Interviewer: The target is a sensor histidine kinase from Cyanophyceae: MLSLRNFSRLDQSEKKAVNIHEGIESTLLLLNHRLHPKIEIIKKYGNLPPVQCYPAQLNQVFMNILSNGIDALLELDNQNQKQILIKTEVTELETVIITFRDNGDGIDAEIQSKIFDPFFTTKPINKGTGLGLAISHQIIQKHQGNIQLKSEFGYGTEFALEIPIALAVNHKSDT

The starting binder is a nanobody: EVQLVESGGGVVQPGGSLRLSCVASRIIVSERAMAWYRQTPGNQRDWLATILDDGELMYADSVKGRFTVSRDNAKNTVYLQMNSLRPEDTALYYCRDMTRGYWGQGTLVTVSS

Modelled complex:
């Protein structure tokens, strides 16, 4: 989570070109007490230009996805090293892909169709609201992007966010 | 209508320096995020450096400490100062208006002994 004094600006629609990796790193810093020492973060950052976005909204997406991955890994009672891979890359289509993959048990196929529904959650009633992934989907759509899920038992869970490097403008231009 | 014209490319020895210029028309560079990219044959364009409208500077790790982006608002020009050049810096270098997506045509830099 960003600092509390910046939290009140989430609705201000402030677009800015930002270093995506700084947002991811800030989110990891806020989650450090849940990660260290049980969960290893593996980073495969590409060479991303600054991306035009609403930074607080995008960082909320990072927080939501990472928290879900941490929850899934901490519920496992096995001896395997718990890991989250974070990968970023630029595509030939002038988009960035941000990938978060945990090595947990994965998500059942029937649940996968519901995971973006508002208030859907598999967590105990006091542990979550079911809003995080639905809000994340809405934020990515606002960025003219796409969020995709890939999960199979034994594979873990992967969320891939794809957003354009520059938000498309409507038909108004600087001419 | 918008034009970005790069210049300053050429042949240079390893360890040498070059300054690239990007002169803009029909946009004002101080009101834009302006960037430099480069491209080698068979590869996509690779981001190097950006100067934001507020003057904030961002660099790719591969060039940080060696390349410096700047602008001269009176000349409506963006610069890339390239120091400590290496053979792997050989490429076609492009200026880009990141706000609207316009590209220049590029200027060739060759670093060879």
């Amino acid at each position: 989570m960003l600092s509390l004094r910046n939290f009140s600006r989430l609705d201000q629609s402030e677009k800015k070109a930002v270093n995506i990796h700084e947002g991811i790193e800030s989110t990891l810093l806020l989650l450090n007490h849940r990660l260290h020492p049980k969960i290893e973060i593996i980073k495969k950052y590409g060479n991303l230009p600054p991306v035009q976005c609403y930074p607080a909204q995008l960082n909320q997406v990072f927080m939501n996805i990472l928290s879900n991955g941490i929850d899934a890994l901490l519920e496992l009672d096995n001896q395997n090293q718990k890991q989250i891979l974070i990968k970023t890359e630029v595509t030939e289509l002038e988009t960035v892909i941000i990938t978060f993959r945990d090595n947990g048990d994965g998500i059942d196929a029937e649940i996968q169709s519901k995971i973006f529904d508002p208030f859907f959650t598999t967590k105990p009633i006091n542990k979550g609201t079911g809003l995080g992934l639905a809000i994340s989907h809405q934020i990515i759509q606002k960025h003219q992007g796409n969020i995709q899920l890939k999960s199979e038992f034994g594979y873990g869970t992967e969320f891939a966010l794809e957003i354009p490097i520059a938000l498309a403008v409507n038909h108004k231009s600087d001419t | 209508e918008v034009q970005l014209v790069e210049s300053g490319g050429g042949v240079v020895q390893p360890g040498g320096s070059l300054r690239l210029s990007c002169v803009a028309s029909r946009i004002i560079v101080s009101e834009r995020a302006m960037a430099w990219y480069r491209q080698t044959p068979g590869n996509q364009r690779d981001w190097l450096a950006t100067i934001l409208d507020d003057g904030e500077l961002m660099y790719a790790d591969s060039v940080k400490g060696r390349f410096t982006v700047s602008r001269d608002n009176a000349k409506n020009t963006v610069y890339l100062q390239m120091n400590s050049l290496r053979p792997e810096d050989t490429a076609l270098y492009y200026c880009r208006d990141m706000t609207r997506g316009y590209w220049g045509q590029g200027t060739l830099v060759t670093v060879s002994s």

Where do they meet?

Designer: The binder's framework residues D46 and W47 hydrogen-bond to target N47, and W47 lies along the target loop L48, P49 and P50. CDR2 also rests on P50, while CDR1 and CDR3 supply salt bridges. Numbering is sequential along each chain, without an antibody scheme. Every structure and binding effect here is predicted; none is measured.

Interviewer: The first round is R96K, in CDR3, where the arginine forms a salt bridge with target E94. Would this variant lose grip?

Designer: No, its predicted grip tightens, and it becomes the working design. Lysine keeps the salt bridge. Its smaller charged group may fit better, though the contacts don't explain the gain.

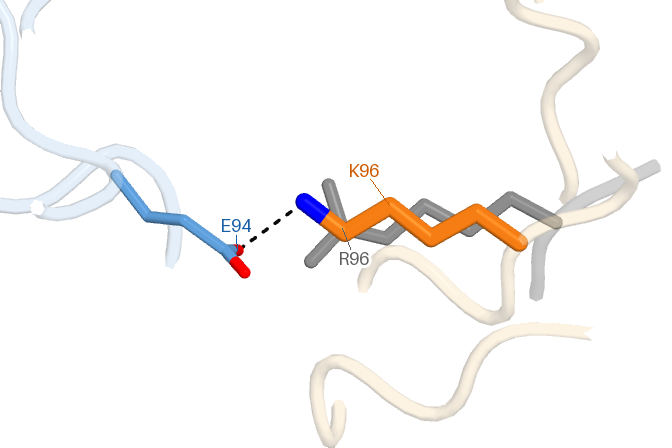
R96K beside target E94, with the old side chain gray, the new one orange and target residues blue. Dashes in these pictures mark polar contacts in a single prediction; the description keeps to bonds found in a majority of the models.

Interviewer: Next is R32H+L52V+M58I+T99Y. Binder R32 bonds to target D174 and the S173 backbone, L52 grazes A17, M58 rests on N19 and P50, and T99 meets V169. Is this an improvement?

Designer: No, a large predicted regression, so it is dropped. The binder has no reliable placement, leaving no contacts to interpret and no single mutation to blame.

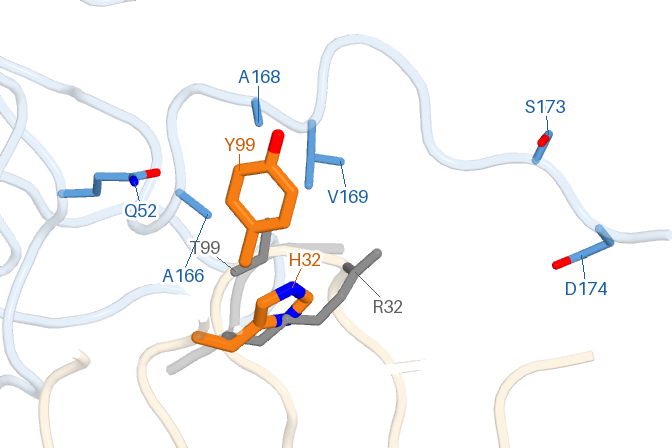
T99Y and R32H, with target residues including V169, S173 and D174.

Interviewer: Take L52G+M58Y+M98H+T99A. Binder M98 touches target P49, and the others sit as just described. Does this give better affinity than the working design has?

Designer: No, poorer predicted affinity. Y58 and H98 both touch target P50 and hydrogen-bond to the backbones of A17 and P50 respectively, with H98 also meeting I165. But G52 loses contact and A99 only brushes A166. New hydrogen bonds may not repay lost packing.

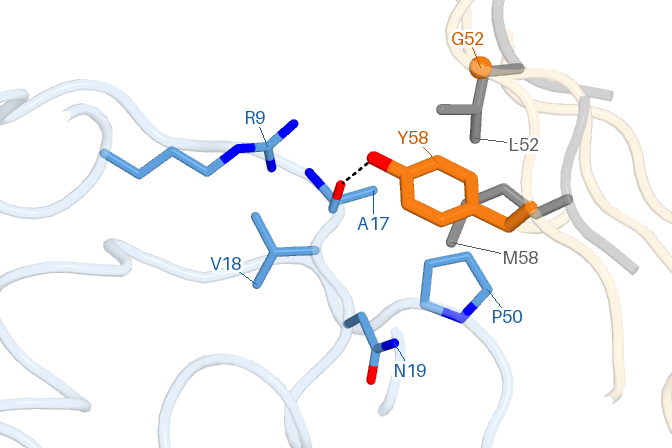
M58Y and L52G, with target A17, V18, N19 and P50.

Interviewer: M58F alone replaces the CDR2 methionine lying on target N19 and P50. Would it loosen the grip?

Designer: No, the modelled grip tightens, and M58F joins the working design. F58 sits against target V18 and P50. A flat, rigid ring plausibly suits these nonpolar neighbours, as aromatic rings often stack well on proline.

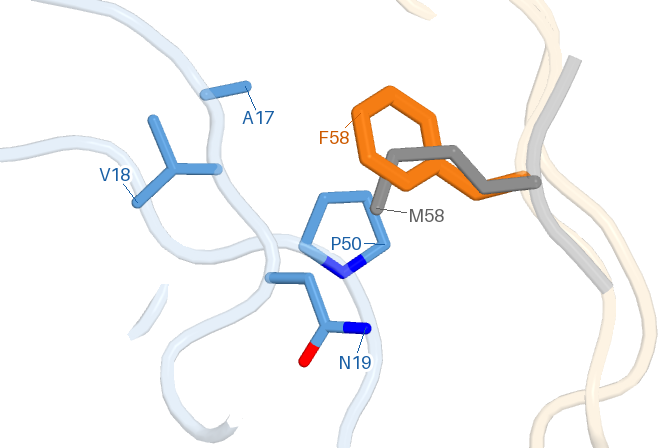
M58F among target A17, V18, N19 and P50.

Interviewer: T50I changes the CDR2 threonine resting on target P50. Does it improve binding?

Designer: No, it is a large computed regression. Isoleucine keeps P50 and reaches target L167, and binder W47 gains packing against N47. However, binder L52, F58 and M98 lose their packing on A17, V18 and P49 respectively. The added bulk probably shifts the surrounding interface.

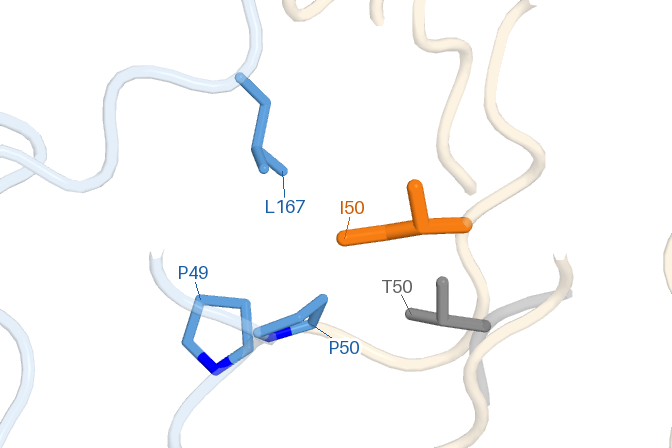
T50I with target P49, P50 and L167.

Interviewer: T50A shrinks that same threonine on target P50. Is affinity better?

Designer: No, predicted affinity is poorer, so T50 stays. Alanine still touches P50, binder M98 joins it there, and W103 gains a hydrogen bond to target E94. Those contacts don't explain the loss, but the two replacements suggest that threonine's size or hydroxyl matters.

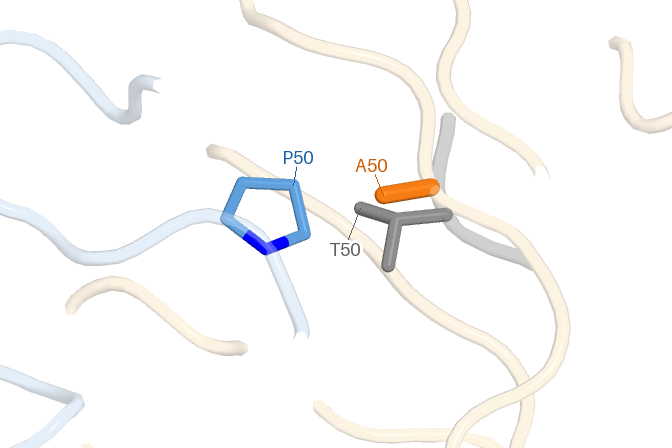
T50A beside target P50.

Interviewer: Now I28T+E31Q+L52Q+R100D. In CDR1, I28 and E31 skim target S173, while binder L52 leans on A17 and R100 pairs with D174. Would this variant lose grip?

Designer: No, its grip is expected to tighten, and all four mutations carry forward. Binder Q52 still leans on A17, while T28, Q31 and D100 make no lasting contact. The D174 salt bridge thus seems dispensable, but the gain has no clear explanation or single source.

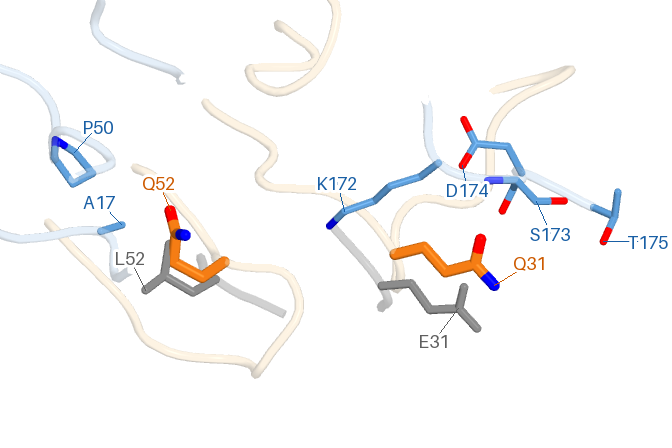
L52Q and E31Q, with target residues including A17, P50, S173 and D174.

Interviewer: K96E reverses the charge of the lysine paired with target E94. Is that an improvement?

Designer: No, a large predicted regression. E96 puts a negative charge near E94, and binder Q52 loses its packing on A17. Repulsion replacing attraction is the likely cause.

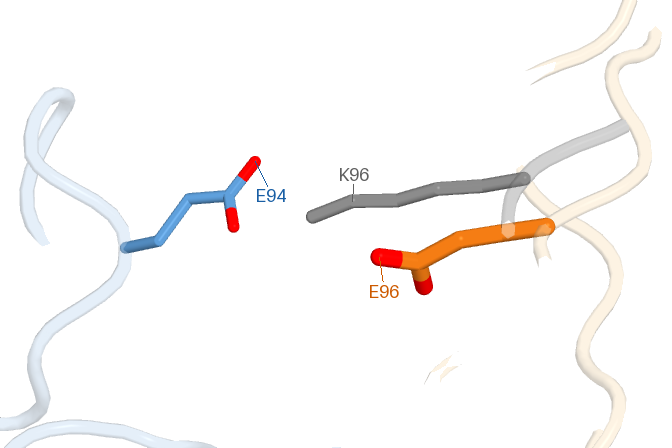
K96E beside target E94.

Interviewer: F58L replaces the ring lying on target V18 and P50. Does it give better affinity?

Designer: No, poorer computed affinity. Leucine keeps only P50, and binder M98 leaves P49. Binder Q52 trades packing on A17 for a hydrogen bond to its backbone, and W103 bonds to E94. Leucine is nonpolar but apparently covers too little of the patch.

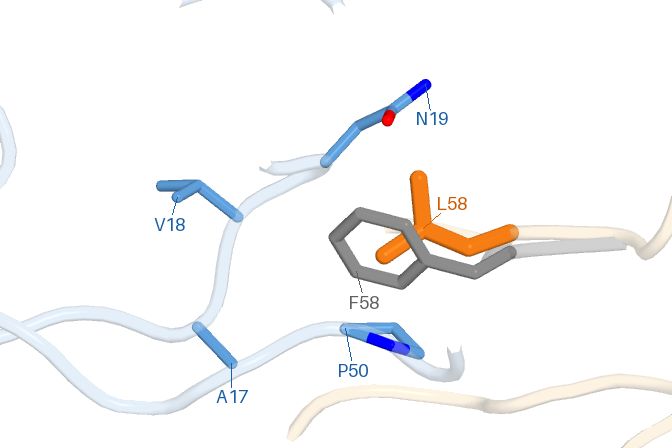
F58L among target A17, V18, N19 and P50.

Interviewer: F58W enlarges the ring at that V18 and P50 patch. Would the binder lose grip?

Designer: Yes, its predicted grip loosens. Tryptophan keeps both contacts and adds target N19, but binder Q52 loses its packing on A17. The larger ring may unsettle its neighbour.

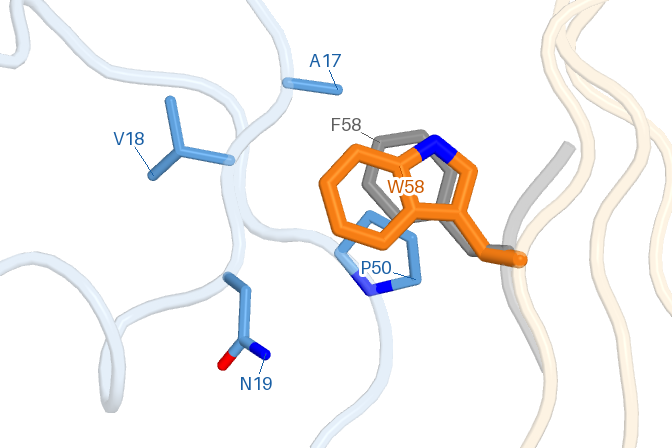
F58W among target A17, V18, N19 and P50.

Interviewer: F58M restores methionine where phenylalanine meets target V18 and P50. Does binding improve?

Designer: No, it is predicted to regress. Methionine reaches V18, N19 and P50, but binder M98 leaves P49 and Q52 again switches to bonding with the A17 backbone. Phenylalanine's shape seems to matter more than simply reaching the patch.

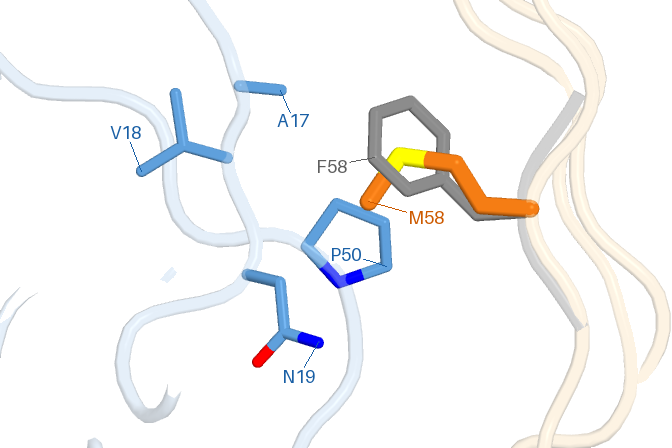
F58M near target A17, V18, N19 and P50, with the old binder laid onto the new pose.

Interviewer: M98V shortens the CDR3 residue on target P49. Is affinity better?

Designer: No, predicted affinity is about equal, so M98 stays. Valine only grazes target A166, while binder D100 gains a hydrogen bond to H171. Either the P49 contact contributes little or the new bond offsets its loss.

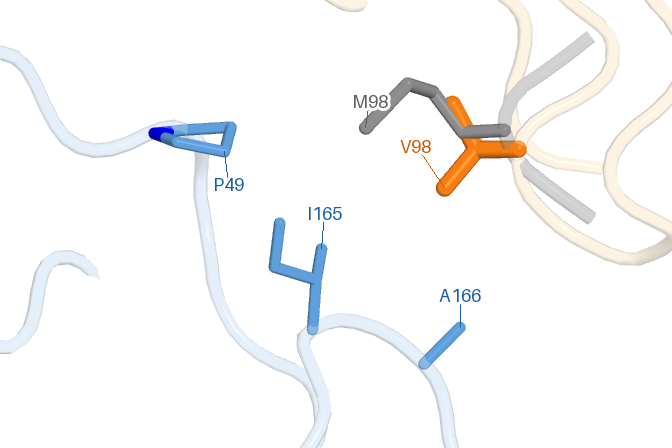
M98V with target P49, I165 and A166.

Interviewer: Consider I27H+Q31T+D53E+F58I. Of these, only F58 steadily touches the target, at V18 and P50. Would the grip loosen?

Designer: Yes, the modelled grip loosens greatly. I58 keeps only P50, and the other three remain unengaged. Binder M98 leaves P49, although Q52 bonds to the A17 backbone. Losing the ring probably contributes, but this round doesn't isolate it.

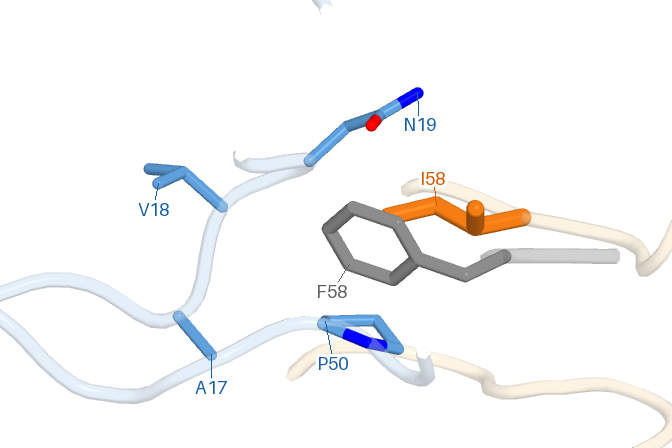
F58I among target A17, V18, N19 and P50.

Interviewer: In Q31E+D53P+F58M+K96R, the first two positions have no stable contact, F58 covers target V18 and P50, and K96 pairs with E94. Is it an improvement?

Designer: No, a large computed regression. E31 and P53 stay unengaged, R96 keeps the bridge, and M58 meets N19 and P50. Binder M98 and Q52 shift as in the previous round. Undoing two favorable mutations likely hurts, and proline may also strain CDR2.

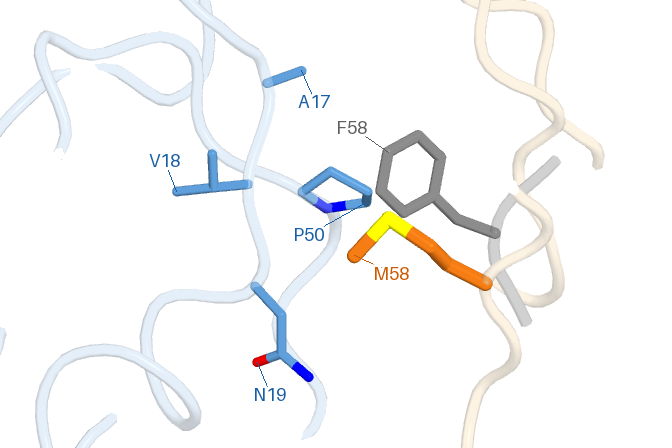
F58M among target A17, V18, N19 and P50.

Interviewer: T28S trims a CDR1 residue with no lasting target contact. Does it give better affinity?

Designer: No, expected affinity is about equal, and T28 stays. Serine is also unengaged. Binder M98 loses P49, again suggesting that this contact is secondary.

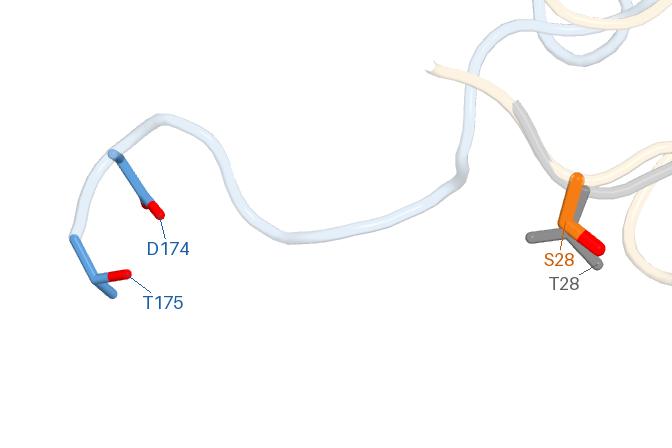
T28S with target D174 and T175.

Interviewer: Next is T50N+Q52V+D53E+D100Y. Binder T50 rests on target P50 and Q52 on A17, while neither aspartate has a steady partner there. Would it lose grip?

Designer: Yes, its predicted grip loosens. N50 keeps P50, Y100 reaches target V169, and E53 stays free. But V52 only skims A17, and binder M98 leaves P49. Disturbing CDR2 may outweigh the new tyrosine contact, though the effects can't be separated.

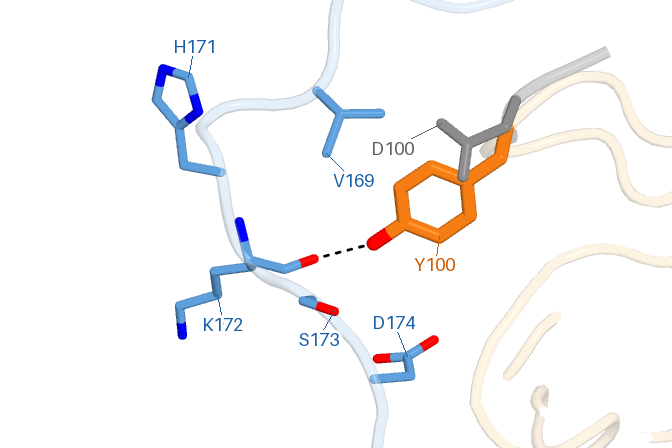
D100Y with target residues including V169, H171 and D174.

Interviewer: R32H changes a CDR1 arginine that no longer holds the target in the working design. Does binding improve?

Designer: No, predicted binding is neither better nor worse, so R32 stays. Histidine finds no steady partner either, and a new hydrogen bond from binder Q44 to target E92 brings no evident benefit.

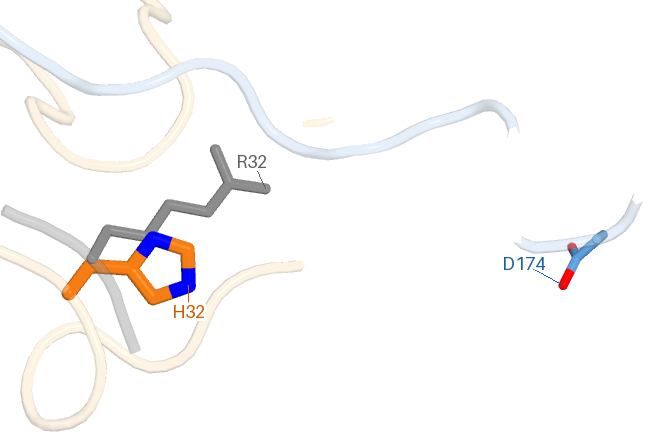
R32H with target D174.

Interviewer: I27V shortens another CDR1 residue without a stable contact. Is affinity better?

Designer: No, computed affinity is about equal, and I27 stays. Valine is likewise unengaged, which probably explains the indifference.

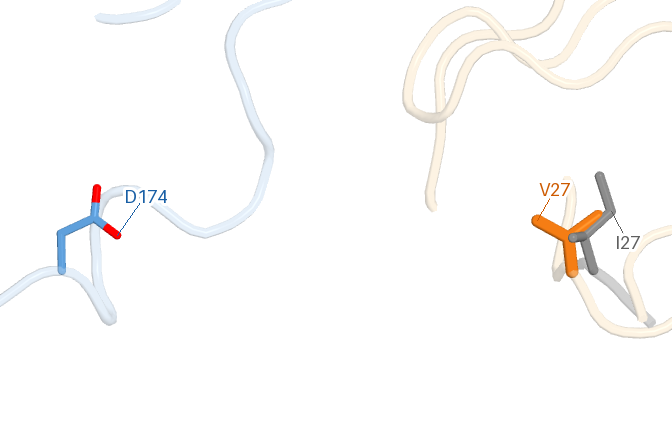
I27V with target D174.

Interviewer: Which design is best overall?

Designer: The one carrying I28T+E31Q+L52Q+M58F+R96K+R100D. It is predicted to bind far better than the start, with a confidently modelled interface. Its sequence is: EVQLVESGGGVVQPGGSLRLSCVASRITVSQRAMAWYRQTPGNQRDWLATIQDDGELFYADSVKGRFTVSRDNAKNTVYLQMNSLRPEDTALYYCKDMTDGYWGQGTLVTVSS

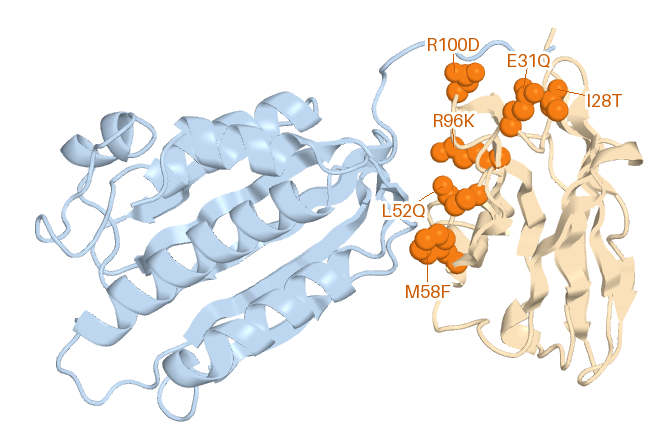
The final complex, with the target pale blue, the binder pale orange and side chains that differ from the start as orange spheres.

Interviewer: What does this target want from a binder?

Designer: The predictions favor a close fit around target P50. Binder D46 and W47 hold the loop from N47 to P50, though no round varies them. Position 58 prefers phenylalanine against V18 and P50 over leucine, methionine or tryptophan. Position 50 prefers threonine to alanine and especially to isoleucine. Position 96 wants a positive charge facing target E94, with lysine ahead of arginine.

At the edges, binder Q52 rests on A17, although its own contribution is never isolated, and position 98 accepts methionine or valine. Single mutations at CDR1 positions 27, 28 and 32 change little. The predictions argue against a negative charge at 96, extra bulk at 50, and giving up the fit around P50 for additional contacts elsewhere.